Mutations in a minibinder against shikimate kinase

The target is shikimate kinase from Candidatus Kaiserbacteria bacterium.

Target sequence: MANLTLIGMAGAGKSHVGRRLAERLGYEFLDIDTYLENQYGKELEKIVEELGDERFIDVEGKAIIEATNGRDAHVFSPGGSSVYEPEAMDHLGKISRIVYLRVPFETIQKRIGDSPERMGRIIGIKGQSFRELYDKRAVLYEKYAHHVVDIGEDAEATLKKIFGFLDMEEAAHA

Starting binder sequence: MTPEEALEAAQQRWRARKARYYEIYELVKEGKYTGPESLEEAKRLYDEASAEFDRAFEAYQAQ

In silico complex, binder last:
Amino acid sequence: MANLTLIGMAGAGKSHVGRRLAERLGYEFLDIDTYLENQYGKELEKIVEELGDERFIDVEGKAIIEATNGRDAHVFSPGGSSVYEPEAMDHLGKISRIVYLRVPFETIQKRIGDSPERMGRIIGIKGQSFRELYDKRAVLYEKYAHHVVDIGEDAEATLKKIFGFLDMEEAAHA
Amino acid sequence: MTPEEALEAAQQRWRARKARYYEIYELVKEGKYTGPESLEEAKRLYDEASAEFDRAFEAYQAQ
Repeated sequence: MANLTLIGMAGAGKSHVGRRLAERLGYEFLDIDTYLENQYGKELEKIVEELGDERFIDVEGKAIIEATNGRDAHVFSPGGSSVYEPEAMDHLGKISRIVYLRVPFETIQKRIGDSPERMGRIIGIKGQSFRELYDKRAVLYEKYAHHVVDIGEDAEATLKKIFGFLDMEEAAHA
Repeated sequence: MTPEEALEAAQQRWRARKARYYEIYELVKEGKYTGPESLEEAKRLYDEASAEFDRAFEAYQAQ
């Protein structure tokens, strides 16, 4: 597989890790949130406010397929809610190796829990606790991921883990 | 029909078509689908309802 996809909760560091990973591979980096912002001419938060969660999930899923189709040598970073769209996730799984950047709940909560604005931005948060949302999403991230990387170390350690299983896959196909 | 009523109707149709599409999608993926409606036709109806919803939403925002 020539492409990689990073999935995980908002605050997991997908863009930070994704840019560094792409740089090391000589790949392009594509942030789906940025793709959407360019299409709408608006910040992501405004797009979500205008569409609402349900419609945003639908739009995001279609954008994932559109933006990634026919690309190679890319690192993709879809939004944390992308796992709610099975067709988009199945597409990503066909065209890339999906890596789940897993961060403990307490770490994610610390990174975004102090900001009501960021918390309110989390797709699907209404009607449930943040813990409940995290636990449900973790099940979906694990369902779609080809590899899971636990983040609790610096970005270099994360990249090393990713390169470790990429090398193993290359050797297996040789 | 008011723009708000048109939006609500389009939203309900969109939800129904999306739910139907994914019902067929999952059954096809599992190799269990035996119904007469093709996955392609269900997708077409879903896309049509999505476009209708987008138009209704734009009309609603324009008022």

All structures and binding outcomes described here are computed predictions, and none comes from an experiment.

1. The binder mutations K29->R in helix 1 and F53->W in helix 2 increase predicted affinity over the starting design. R29 keeps the salt bridge to target D90, although it lies near the similarly charged K143. The larger ring of W53 extends its packing from target R55 to L51, and binder F57 now meets target E50. Both mutations are carried forward.

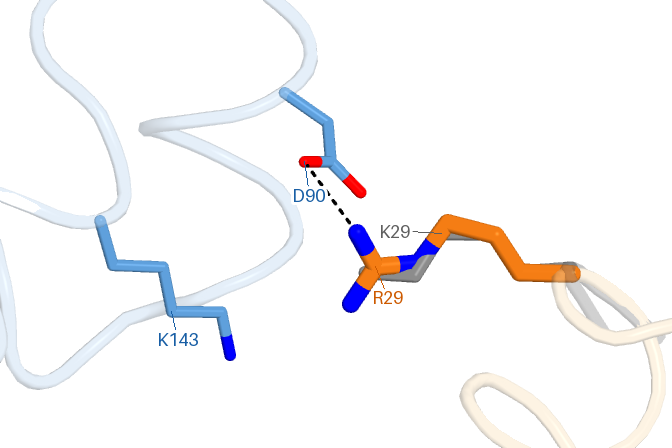
K29->R beside target D90 and K143, with the old side chain gray, the new one orange and target residues blue. Only one of the repeated predictions is pictured each time, with dashes for its possible hydrogen bonds; the text goes by what most predictions agree on, which may be fewer bonds.

2. With K18->E and Y25->K in helix 1, computed binding falls far below that of the best design so far. The mutant cannot be placed reliably. K18 previously paired with target D58 and E85, which would probably repel a glutamate, while Y25 lay against target E87 and D90.

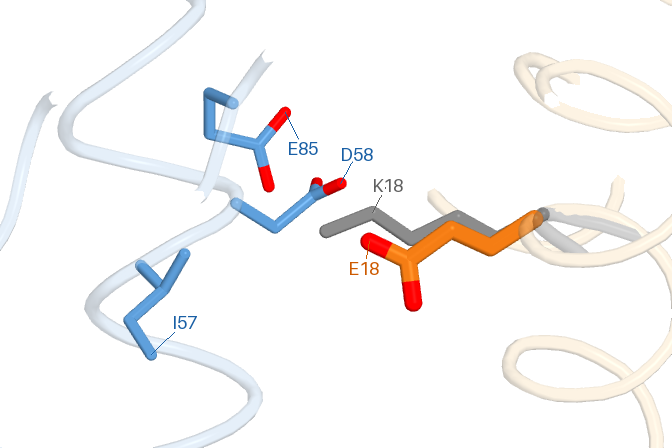
K18->E, overlaid on the earlier pose, with target I57, D58 and E85.

3. R15->K and K18->P in helix 1 are predicted to be severely damaging. No dependable binding arrangement emerges. Lysine retains the charge that paired R15 with target E54, but proline cannot form the salt bridges of K18 and may also distort the helix.

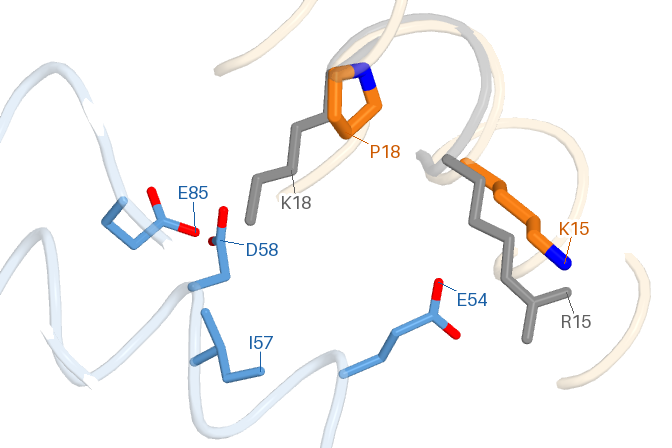
R15->K and K18->P, overlaid on the earlier pose, with target E54, I57, D58 and E85.

4. The helix 1 mutant carrying W14->H and Y22->H comes out far behind in the prediction. Its position on the target is uncertain. W14 covered target E54, R55 and D58, and Y22 engaged target E85, P86 and E87. The smaller, more polar histidines may cover these surfaces poorly.

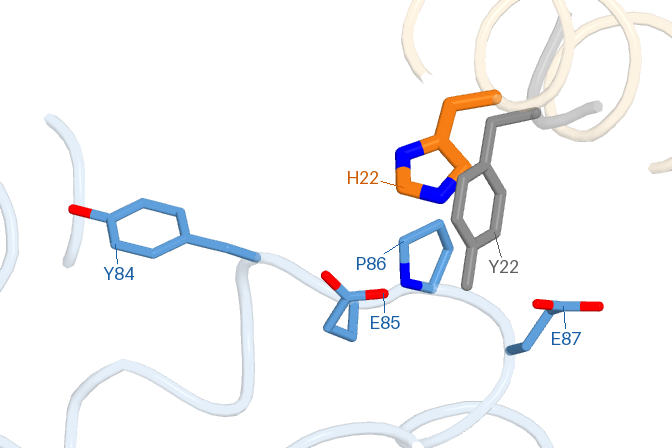
Y22->H with target Y84, E85, P86 and E87.

5. Y46->A and S50->L in helix 2 sharply decrease predicted affinity. Alanine gives up the tyrosine's packing and hydrogen bond with target D58. Leucine rests against target R55 but cannot reproduce the serine's hydrogen bonds to R55 and K62. Binder W14, Y21 and W53 also lose some packing.

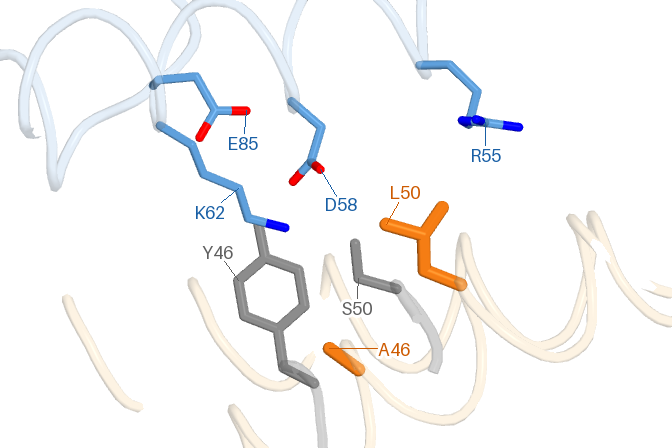
Y46->A and S50->L with target R55, D58, K62 and E85.

6. K18->Y and R29->V in helix 1 are predicted to impair binding greatly. The complex is too uncertain for new contacts to be assigned. Both mutations remove positive charge, so losing the salt bridges to target D58, E85 and D90 is a plausible cause.

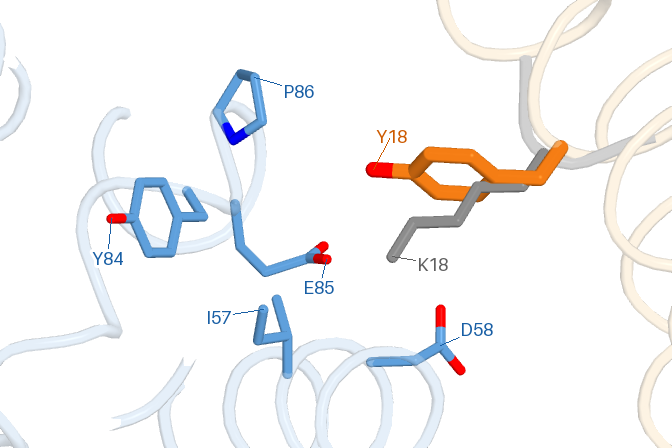
K18->Y, overlaid on the earlier pose, with target I57, D58, Y84, E85 and P86.

7. With K43->R and Y46->R in helix 2, computed binding goes up. The salt bridge to target E87 passes from position 43, now without a steady partner, to R46, which gives up the tyrosine's contacts with target D58. Binder Y22 gains packing against target E85, while binder R15 loses packing against target E54. The added positive charge may suit this acidic surface. Both mutations are retained.

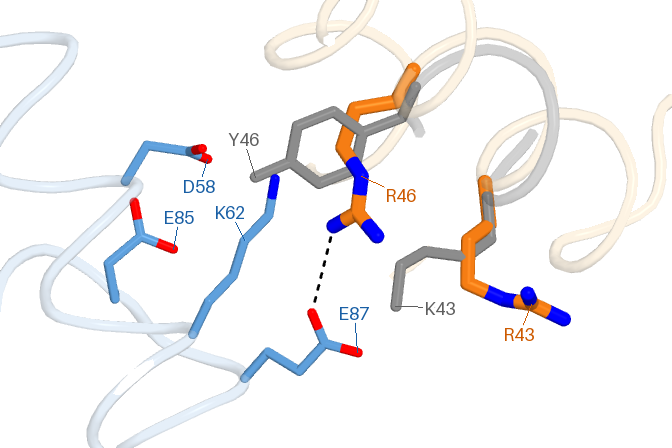
K43->R and Y46->R with target D58, K62, E85 and E87.

8. W14->Y and Y21->W in helix 1 cause a large decrease in predicted affinity. Y14 still lies against target R55, but exchanges packing on E54 and D58 for hydrogen bonds. W21 spreads across target E85, P86 and E87 without the former hydrogen bond to E87. Binder K18 and Y22 lose their polar links to target E85, which the new contacts apparently fail to offset.

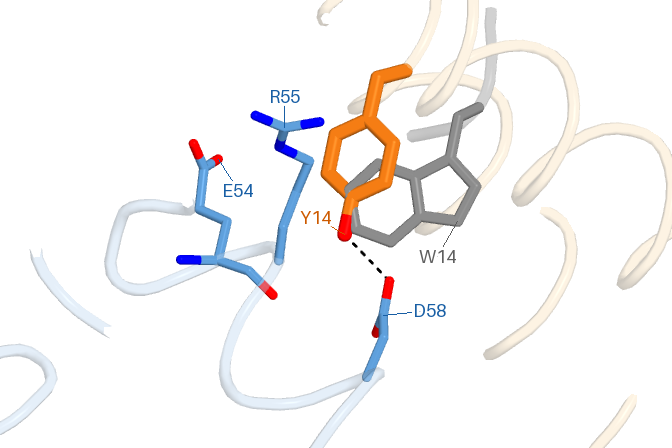
W14->Y with target E54, R55 and D58.

9. Combining Y25->E in helix 1 with F57->Y in helix 2 is predicted to be highly damaging. The model finds no trustworthy placement. Glutamate would bring a negative charge toward target E87 and D90, and tyrosine adds a hydroxyl where F57 rested against target E50 and L51. Either could contribute.

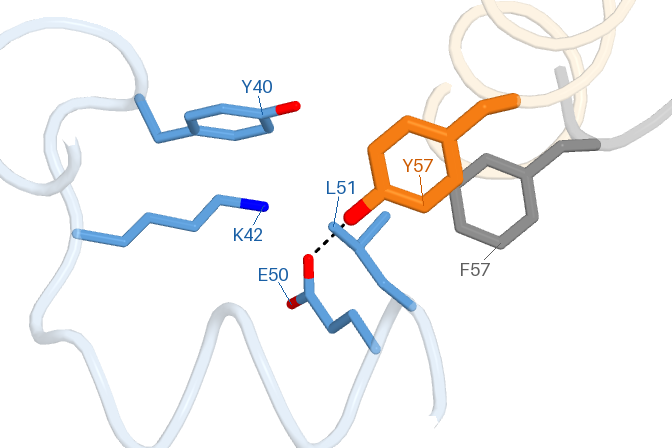
F57->Y with target Y40, K42, E50 and L51.

10. L7->F, R20->Q and E26->L, all in helix 1, are predicted to be advantageous. Positions 7 and 20 have no steady target contact before or after. L26 settles against target P86, which glutamate only grazed, and binder R15 regains its packing against target E54. The nonpolar pairing of leucine and proline is a plausible contributor, although it is not tested alone. All three mutations join the best design so far.

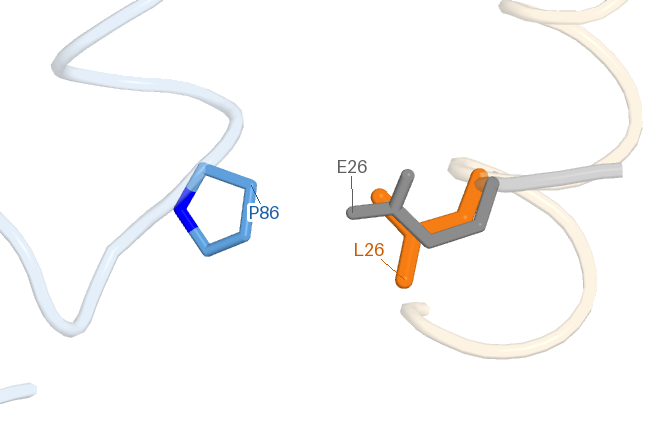
E26->L with target P86.

11. With R15->Y and Y25->R in helix 1, computed binding goes down steeply. Y15 retains packing against target E54 but loses the salt bridge. R25 forms a salt bridge with target D90, yet neither it nor binder L26 now packs against target P86. The new charge pair appears insufficient to repay these losses.

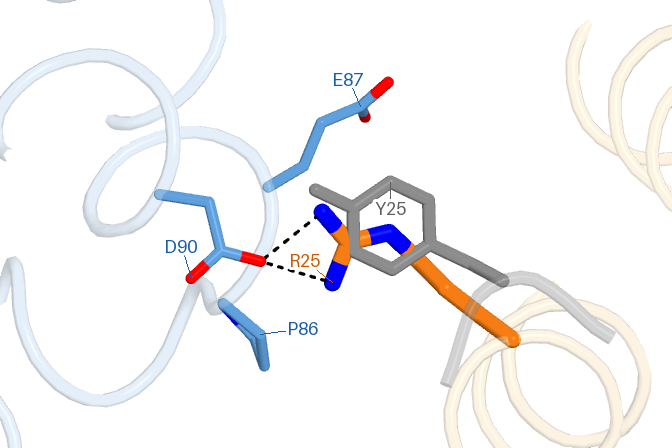
Y25->R with target P86, E87 and D90.

12. The helix 2 mutant with R46->Q and Q61->L comes out behind in the prediction. Q46 replaces a like-charge approach to target K62 with a hydrogen bond, but the salt bridge to target E87 disappears, as does the bond from binder S50 to K62. Position 61 has little target contact in either form, so position 46 is the likelier cause.

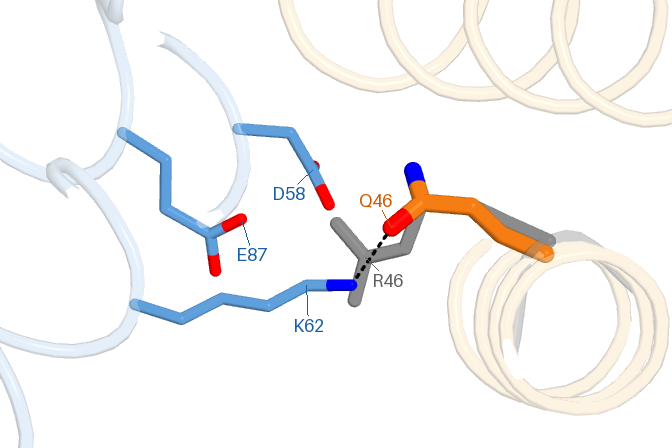
R46->Q with target D58, K62 and E87.

13. L26->E and R29->K in helix 1, with W53->F in helix 2, are predicted to impair binding severely. These returns to the starting residues remove packing against target P86, D90 and L51, respectively. The salt bridge to D90 survives, suggesting that surface coverage matters alongside charge pairing.

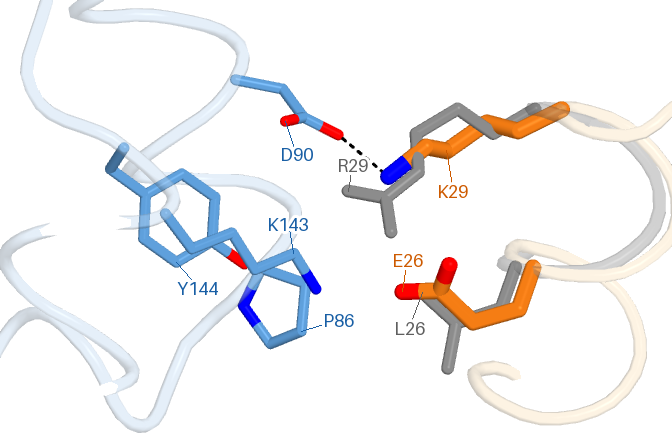
L26->E and R29->K with target P86, D90, K143 and Y144.

14. For W53->F and F57->Y in helix 2, predicted affinity decreases greatly. F53 reaches only target R55, and Y57 trades its packing for a hydrogen bond to the backbone of target E50. Neither ring now covers target L51, which points to the value of burying that hydrophobic side chain.

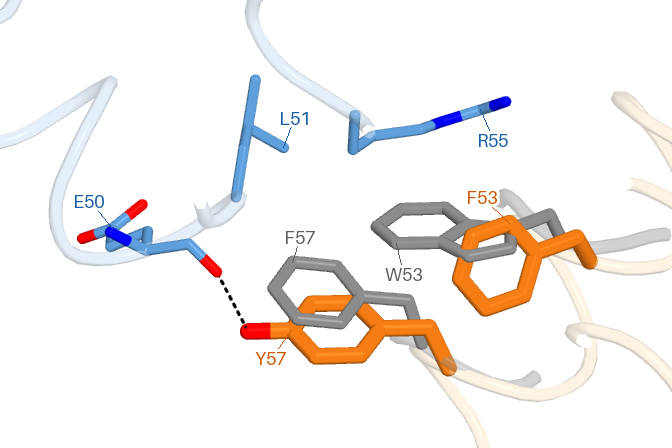
W53->F and F57->Y with target E50, L51 and R55.

15. W14->H, R15->K and Y22->N in helix 1 leave the mutant far behind in the prediction. H14 and K15 merely brush target D58 and E54, respectively. N22 keeps contact with target P86 but loses E85 and E87. The smaller side chains seem unable to span the same surface, and added packing by binder W53 and F57 does not compensate.

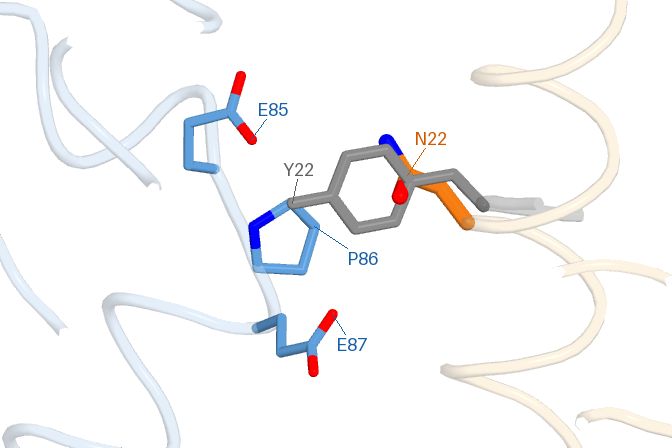
Y22->N with target E85, P86 and E87.

16. When R15->K in helix 1 accompanies W53->T in helix 2, computed binding goes down sharply. Here K15 preserves both the packing and the salt bridge with target E54. Threonine, however, no longer reaches target L51, and binder S50 loses its hydrogen bonds to target R55. The contacts therefore implicate position 53, without isolating it.

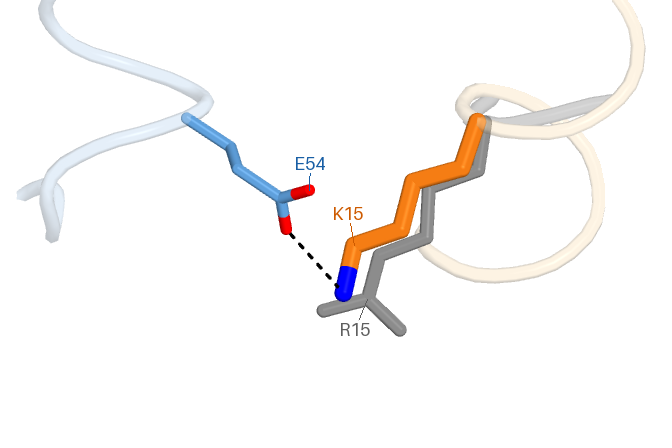
R15->K with target E54.

17. R43->L and S50->D in helix 2 are predicted to be damaging. In the best design so far, R43 does form a salt bridge with target E87, and leucine loses it. D50 gains salt bridges to target R55 and K62 but sits close to the target's acidic D58, so repulsion may offset that gain.

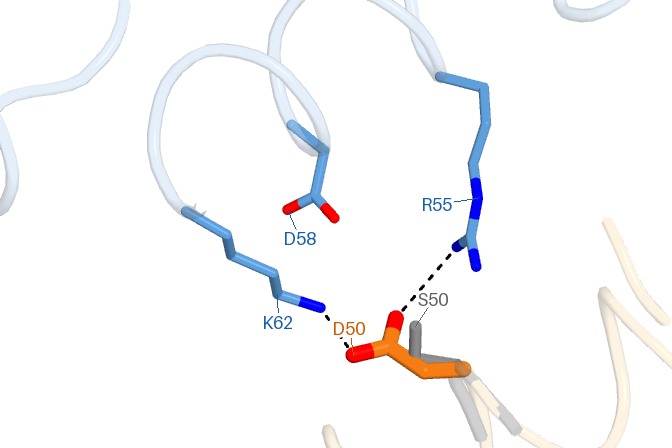
S50->D with target R55, D58 and K62.

The best design overall is mutant 10, whose predicted affinity is far above that of the start. It carries L7->F, R20->Q, E26->L, K29->R, K43->R, Y46->R and F53->W.

Final binder sequence: MTPEEAFEAAQQRWRARKAQYYEIYLLVREGKYTGPESLEEARRLRDEASAEWDRAFEAYQAQ

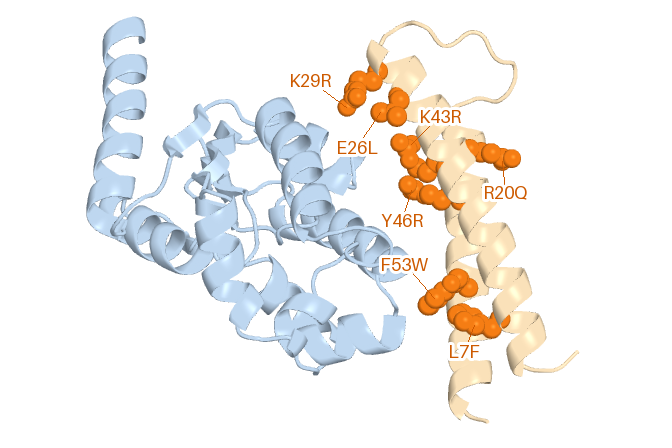
The final complex, with the target pale blue, the binder pale orange and side chains that differ from the start as orange spheres.

The predictions favor a binder that meets this largely acidic site with long, positively charged side chains. Binder R15 pairs with target E54, K18 with D58 and E85, R29 with D90, and R43 and R46 with E87. At the target's basic residues, the small, polar binder S50 hydrogen bonds to R55 and K62, and the acidic binder D54 pairs with R55.

They also favor broad packing. Binder W14 covers target E54, R55 and D58, while the tyrosines at 21, 22 and 25 combine ring contact with hydrogen bonds between target E85 and D90. Nonpolar groups suit the hydrophobic spots, with binder L26 on target P86 and binder W53 and F57 on target L51.

Because every mutant combines mutations, preferences at single positions remain inferences. The predictions nevertheless argue against removing the charge at binder position 18, putting proline in helix 1, placing acids beside the target's carboxylates, shrinking W14, Y22 or W53, and giving up aromatic packing for a new hydrogen bond or salt bridge.